Scientist: The target is chromosome partitioning protein ParB, or possibly one domain of it: MRKQYHFRTVGPDVLVWDAHRLIRLSKSIPPAPVDLRAIAELDENWWFRDGALPTPRALAAHMALVAQADLAFPILLCAEGRVMDGMHRLVKALLDGKTQISAIRFAVTPTPDFINVAAEDLPYPDEDI

The starting minibinder is: MPEWQRILERLVEDSPDPAALARSMLRMVRMFLRANGGEGPYASDFRDMERFIERLLREAEAQ

Folding the sequences together gives this model.
């Protein structure tokens, strides 16, 4: 599995979570349907925020990931209902005309794995987790 | 041909339902354009992308 990170800006800090850890923590939580209208990120500049360049190549890469997304896997939401993992699945559901998506919502938002670590400085070990 | 065009062509060609995928791609680029107000330094590039996807859709529907 490819190593992925979720980034969130809170005041002056950028919080970082290891997506594999979030998935592991989520396994004890039953999924439930969530209305797509409750997912704020569908109306936000999610992929191209914080200096990311919105090039055609970048968008085409996201289109490929949306096409490959598997809706059998629930998305992950923090305690406040914000997306922590599964944005490509979410966009796929929207584009397919769905009104709901299977989601796992943490009762308490997990603590970040890193704070103020740039993406290029995060660990990408050769060993898969 | 630009690399992003090759990526999109391959996605459509390899799809079990090329027209459905092209429609999904078109909705996605239009969603991005609306979120950015259709303006900004990349708007021309994404309008080119939209036109290219519209061509892919027409070709897929003609199959």

Where do they meet?

Colleague: The binder's three helices cover a largely nonpolar target surface: Trp47, Phe48 and Pro54 in loops, a helix running from Pro56 through Leu59, Ala60 and Met63, and Leu95 nearby. Every structure and binding effect here is computed rather than measured.

Scientist: Binder valine 29, in helix 2, rests against target Leu59. Is changing it to tyrosine likely to gain or lose affinity?

Colleague: Likely to lose it. No reliable pose emerges, so new contacts are unknown; the ring may be too bulky.

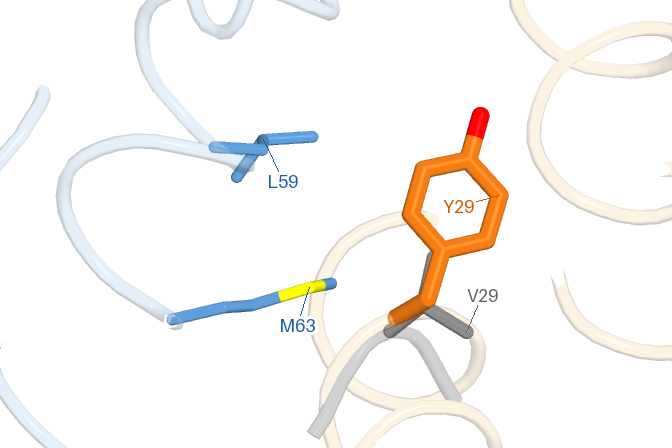
Valine 29 to tyrosine near Leu59 and Met63, with the old side chain gray, the new one orange and target residues blue. In every panel, a dashed line is a polar contact in that particular model; some don't hold up in repeat predictions, and the text doesn't count them.

Scientist: Methionine 25, also in helix 2, contacts target Met63. In what direction, if any, would histidine move binding?

Colleague: Downward, by prediction. The placement becomes uncertain. Perhaps a rigid ring fits poorly where a flexible chain lay.

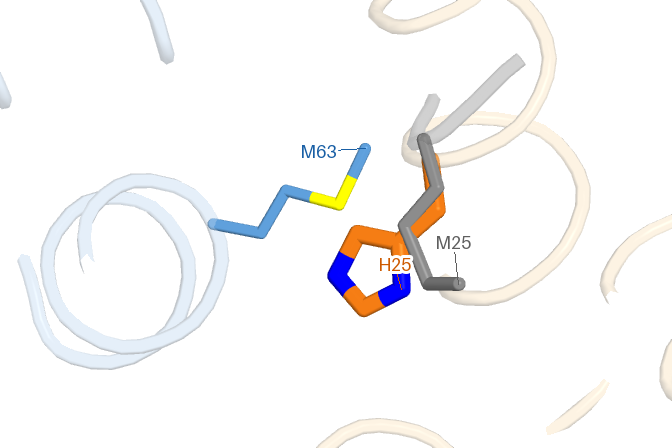
Methionine 25 to histidine beside target Met63.

Scientist: Aspartate 45, in helix 3, lies on target Pro56. If we swap in lysine, does the binder hold on differently?

Colleague: Yes, it is predicted to lose hold, with no dependable pose. Either the added length or the reversed charge could be responsible.

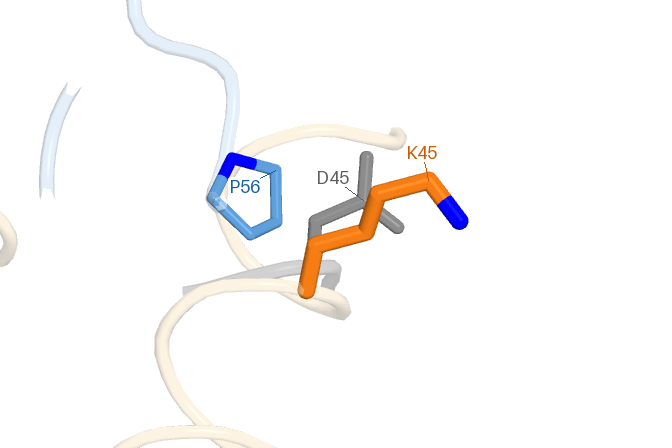
Aspartate 45 to lysine beside target Pro56.

Scientist: Take leucine 8 to aspartate, valine 29 to alanine and tyrosine 42 to phenylalanine. The originals touch target Ala60 and Met63, Leu59, and Pro54, respectively. Gain or loss?

Colleague: A large predicted loss, without a trustworthy pose. A charge against nonpolar residues is a plausible cause, but the changes can't be separated.

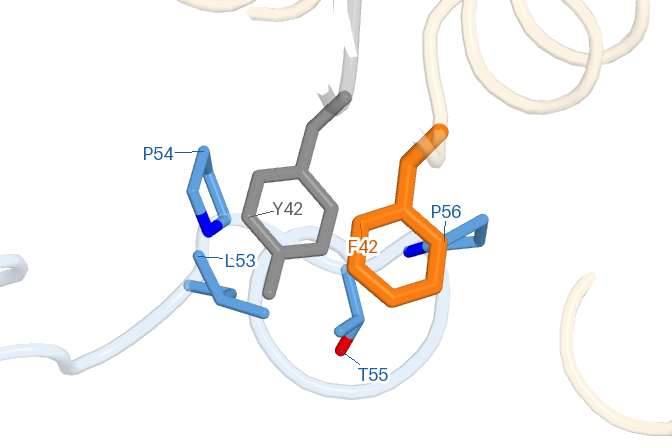
Tyrosine 42 to phenylalanine near target Leu53, Pro54, Thr55 and Pro56.

Scientist: Methionine 31, in helix 2, only grazes target Val91 and Leu94. Which way would lysine move binding?

Colleague: Sharply downward in the model, which finds no convincing pose. Such light contact hardly explains that, though a charge may be unwelcome beside this greasy patch.

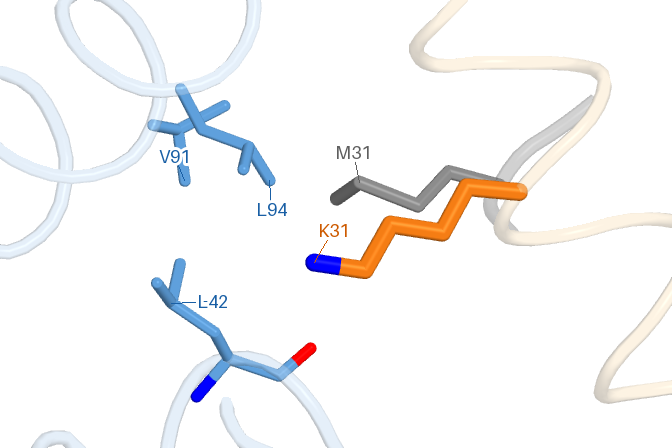
Methionine 31 to lysine, laid onto the earlier pose, near target Leu42, Val91 and Leu94.

Scientist: Suppose methionine 25, against target Met63, goes to glutamine. Does the hold change?

Colleague: Yes, it is expected to hold better, and this becomes the parent sequence. Gln25 still contacts Met63. Binder Met28 gains target Val91, while binder Met49 leaves Ala60 and Met63. Unlike histidine, glutamine keeps methionine's flexible, slender shape, which may preserve the fit, but the contacts don't clearly explain the gain.

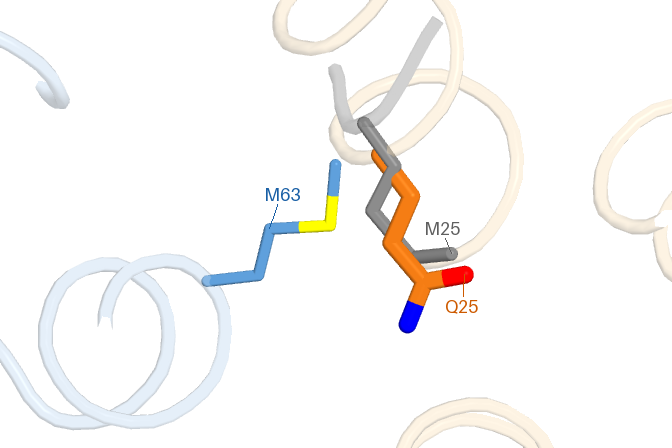
Methionine 25 to glutamine beside target Met63.

Scientist: Consider alanine 20 to histidine, arginine 27 to methionine and leucine 56 to glutamine. Only Arg27 has steady contact, lying against target Leu95 and hydrogen-bonding to its backbone. Is affinity likely to rise or fall?

Colleague: Likely to fall. His20 hydrogen-bonds to target Asp96, and Gln56 makes no lasting contact. Met27 touches Leu95 but cannot donate the backbone bond, and binder Phe32 loses target Trp47. Those losses may outweigh the new bond.

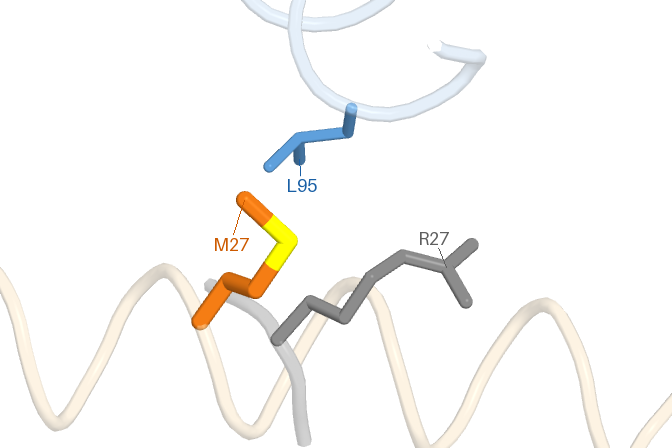
Arginine 27 to methionine beside target Leu95.

Scientist: Where would aspartate 45 to glutamate, at target Pro56, take binding?

Colleague: Downward, as modelled. Glu45 retains Pro56, but contacts shift: binder Met28 loses Val91 and Phe32 loses Trp47, while others form at Leu94 and Pro54. Since lysine also does worse, length may matter here even with the charge preserved.

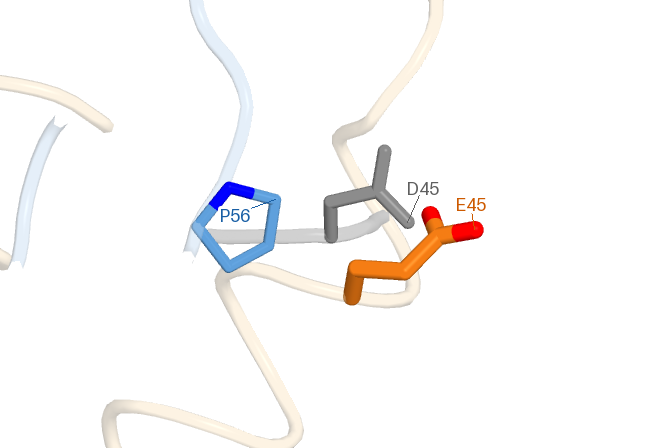
Aspartate 45 to glutamate beside target Pro56.

Scientist: Now arginine 27 to glycine, methionine 28 to alanine and methionine 49 to asparagine. On the target, Arg27 holds Leu95; Met28 touches Trp47, Leu59, His62, Met63, Val66, Val91 and Leu95; Met49 covers Pro56 and Leu59. Any difference in hold?

Colleague: A far weaker predicted hold, and no settled pose. Shrinking Met28 probably empties the middle of the interface, though glycine can also destabilize a helix and asparagine removes nonpolar surface.

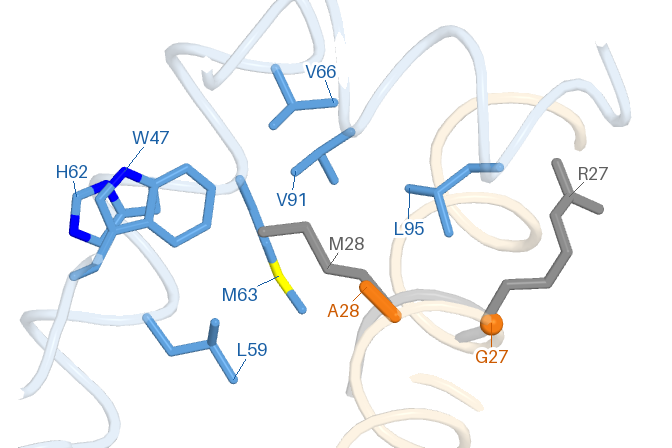
Methionine 28 to alanine and arginine 27 to glycine, laid onto the earlier pose, near target Trp47, Met63, Val66 and Leu95.

Scientist: What about glutamate 3 to tyrosine, arginine 27 to glutamine and aspartate 45 to glutamate? Glu3 forms a salt bridge with target Arg57, while the others sit at Leu95 and Pro56. Gain or loss?

Colleague: Likely a large loss. Tyr3 and Gln27 keep their neighbors but lose the salt bridge and backbone bond, and Glu45 only brushes Pro56. Glutamate 45 is unfavorable alone, and the missing polar links may add to that.

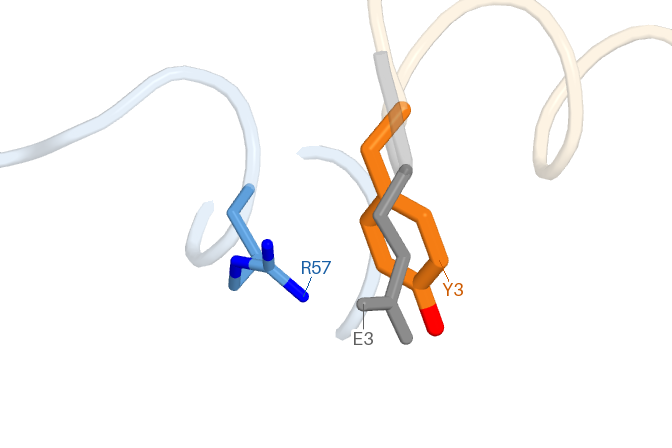
Glutamate 3 to tyrosine beside target Arg57.

Scientist: Take alanine 20 to histidine, valine 29 to leucine and phenylalanine 46 to tryptophan. Ala20 has no steady partner, Val29 now skims target Leu59 and Met63, and Phe46, in helix 3, meets Pro54 and Leu59. Which way does binding move?

Colleague: Upward, by prediction, and all three enter the parent sequence. His20 bonds to Asp96, and Leu29 touches as lightly as valine. Trp46 rests on Pro54 and hydrogen-bonds to its backbone, using a ring NH that phenylalanine lacks. Binder Ser24, Met31 and Phe32 gain target Leu95, Leu94 and Pro54, respectively. The new bonds may help, but no change earns sole credit, and His20 also appears in a losing variant.

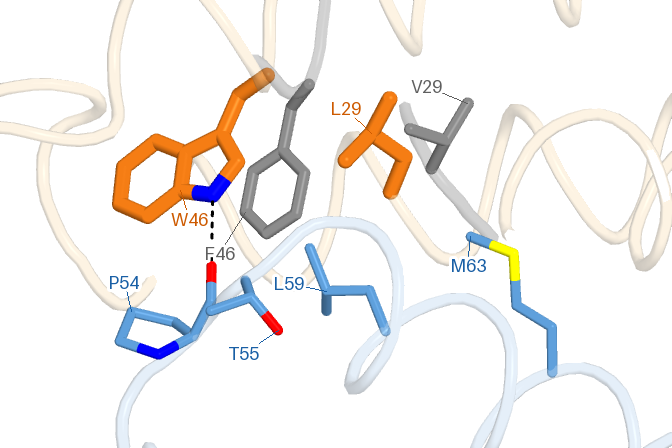
Phenylalanine 46 to tryptophan and valine 29 to leucine near target Pro54, Thr55, Leu59 and Met63.

Scientist: Consider phenylalanine 32 to valine, tryptophan 46 to phenylalanine and arginine 55 to glutamine. Phe32 touches target Trp47, Phe48, Pro54 and Leu59, Trp46 bonds to Pro54, and Arg55 has no regular contact. Does the hold differ?

Colleague: Yes, it is predicted to loosen. Val32 misses Trp47, and Gln55 stays clear. Phe46 spreads over Pro54, Thr55, Pro56 and Leu59 without the hydrogen bond. The smaller residue at 32 or the lost bond could each contribute.

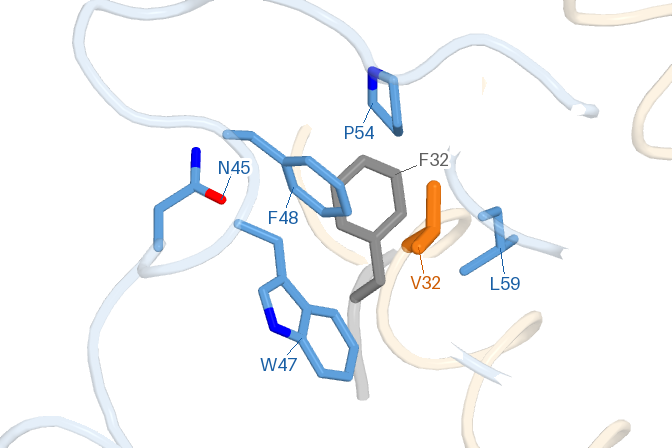
Phenylalanine 32 to valine near target Trp47, Phe48, Pro54 and Leu59.

Scientist: Leucine 8, in helix 1, lies against target Ala60 and Met63. Would glutamate gain or lose affinity?

Colleague: It is likely to lose a great deal. Glu8 keeps only Ala60, and binder Asn36 loses its hydrogen bond to target Asn45. Burying a carboxylate without a partner is probably costly, consistent with the aspartate variant here.

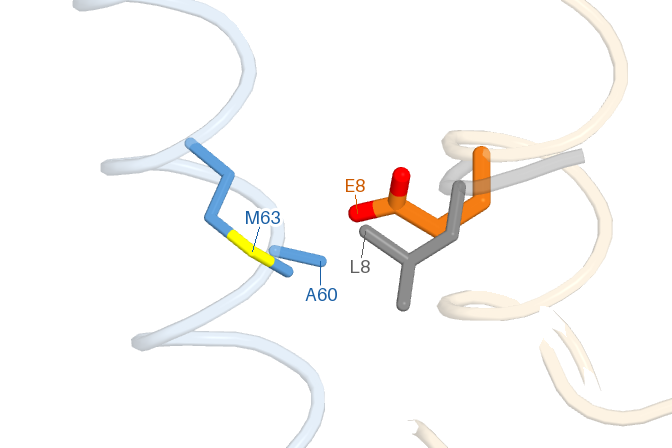
Leucine 8 to glutamate near target Ala60 and Met63.

Scientist: In what direction would phenylalanine 32 to valine alone move binding, given that ring's contacts with target Trp47, Phe48, Pro54 and Leu59?

Colleague: Downward, the model says. This time Val32 misses Phe48, and binder Asn36 again loses its bond. Valine seems too small to reach both target aromatics at once.

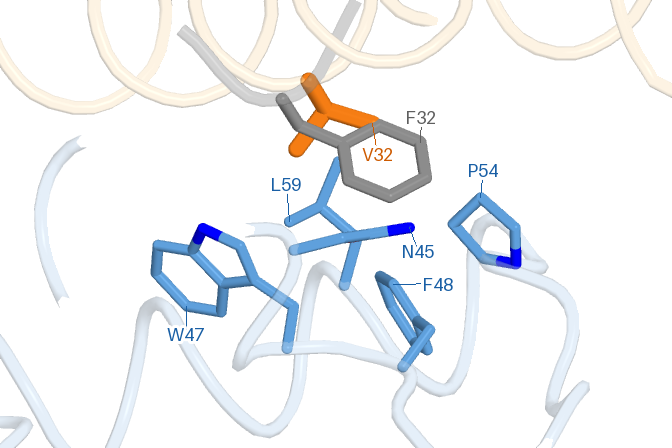
Phenylalanine 32 to valine near target Asn45, Trp47, Phe48, Pro54 and Leu59.

Scientist: Suppose leucine 11 goes to glutamine, arginine 27 to phenylalanine and isoleucine 53 to valine. Leu11 contacts target Ala64, Arg27 rests on Leu95, and Ile53 just reaches Met63. Does it hold differently?

Colleague: Yes, the expected hold is much weaker. Gln11 touches Met63 and Ala64 and bonds to Ala60's backbone, Phe27 covers Leu94 and Leu95, and Val53 falls out of contact. Binder Leu8 loses Met63 and Phe32 loses Pro54. The added contacts may come at the expense of existing packing.

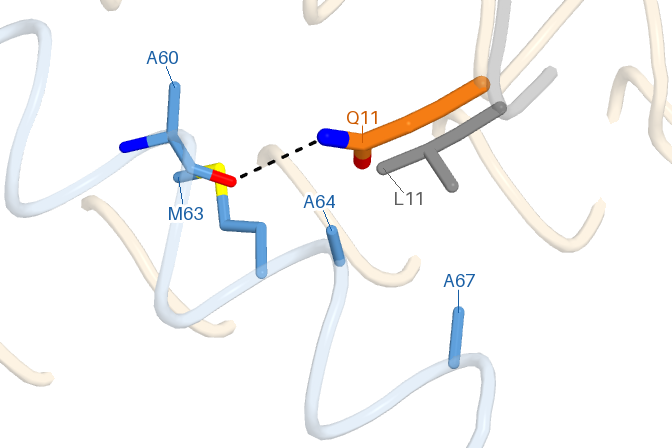
Leucine 11 to glutamine near target Ala60, Met63, Ala64 and Ala67.

Scientist: Take tryptophan 4 to aspartate, leucine 11 to methionine and tryptophan 46 to methionine. The originals meet target Pro56, Ala64 and Pro54, respectively. Is affinity gained or lost?

Colleague: Likely lost, by a wide margin. Asp4 and Met11 keep their partners, while Met46 shifts to Thr55, Pro56 and Leu59 without the backbone bond. Binder Ile7 loses Ala60. Aromatic rings stack well on prolines, so removing both tryptophans may be the cost.

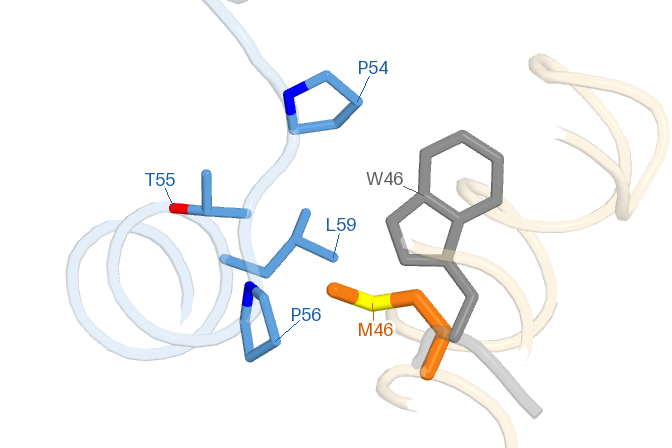
Tryptophan 46 to methionine near target Pro54, Thr55, Pro56 and Leu59.

Scientist: Which design comes out best overall?

Colleague: The one carrying His20, Gln25, Leu29 and Trp46. It has a confidently modelled interface and is predicted to bind far better than the start: MPEWQRILERLVEDSPDPAHLARSQLRMLRMFLRANGGEGPYASDWRDMERFIERLLREAEAQ

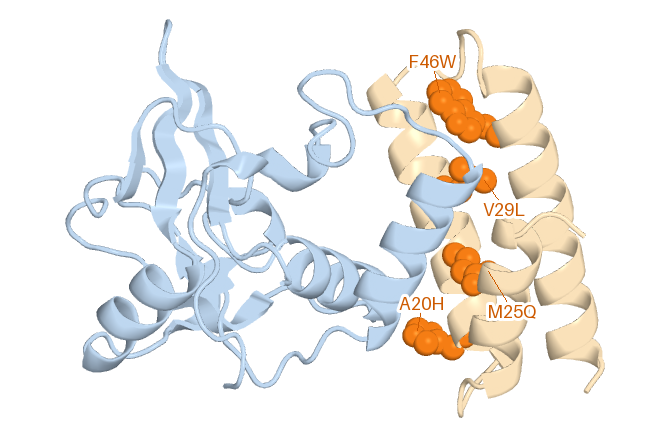
The final complex, with the target pale blue, the binder pale orange and side chains that differ from the start as orange spheres.

Scientist: So what does this target want from a binder?

Colleague: The predictions favor a nonpolar center: binder Leu8 against target Ala60 and Met63, a large aromatic at 32 spanning Trp47 and Phe48, and uncharged Met31 near Leu94. They prefer flexible glutamine at 25 and short aspartate at 45.

Met28 reaches widely across the site, and Trp4 and Trp46 cover the target's prolines, with Trp46 also bonding to the backbone. Support for these comes only from combined changes, as it does for Glu3 by target Arg57, Leu11 by Ala64, His20 by Asp96, Arg27 by Leu95, and Leu29.

The predictions argue against charge at 8 or 31, histidine at 25, tyrosine at 29, shrinking 32 and lengthening 45. An extra hydrogen bond appears to be no guarantee of improvement when the surrounding packing suffers.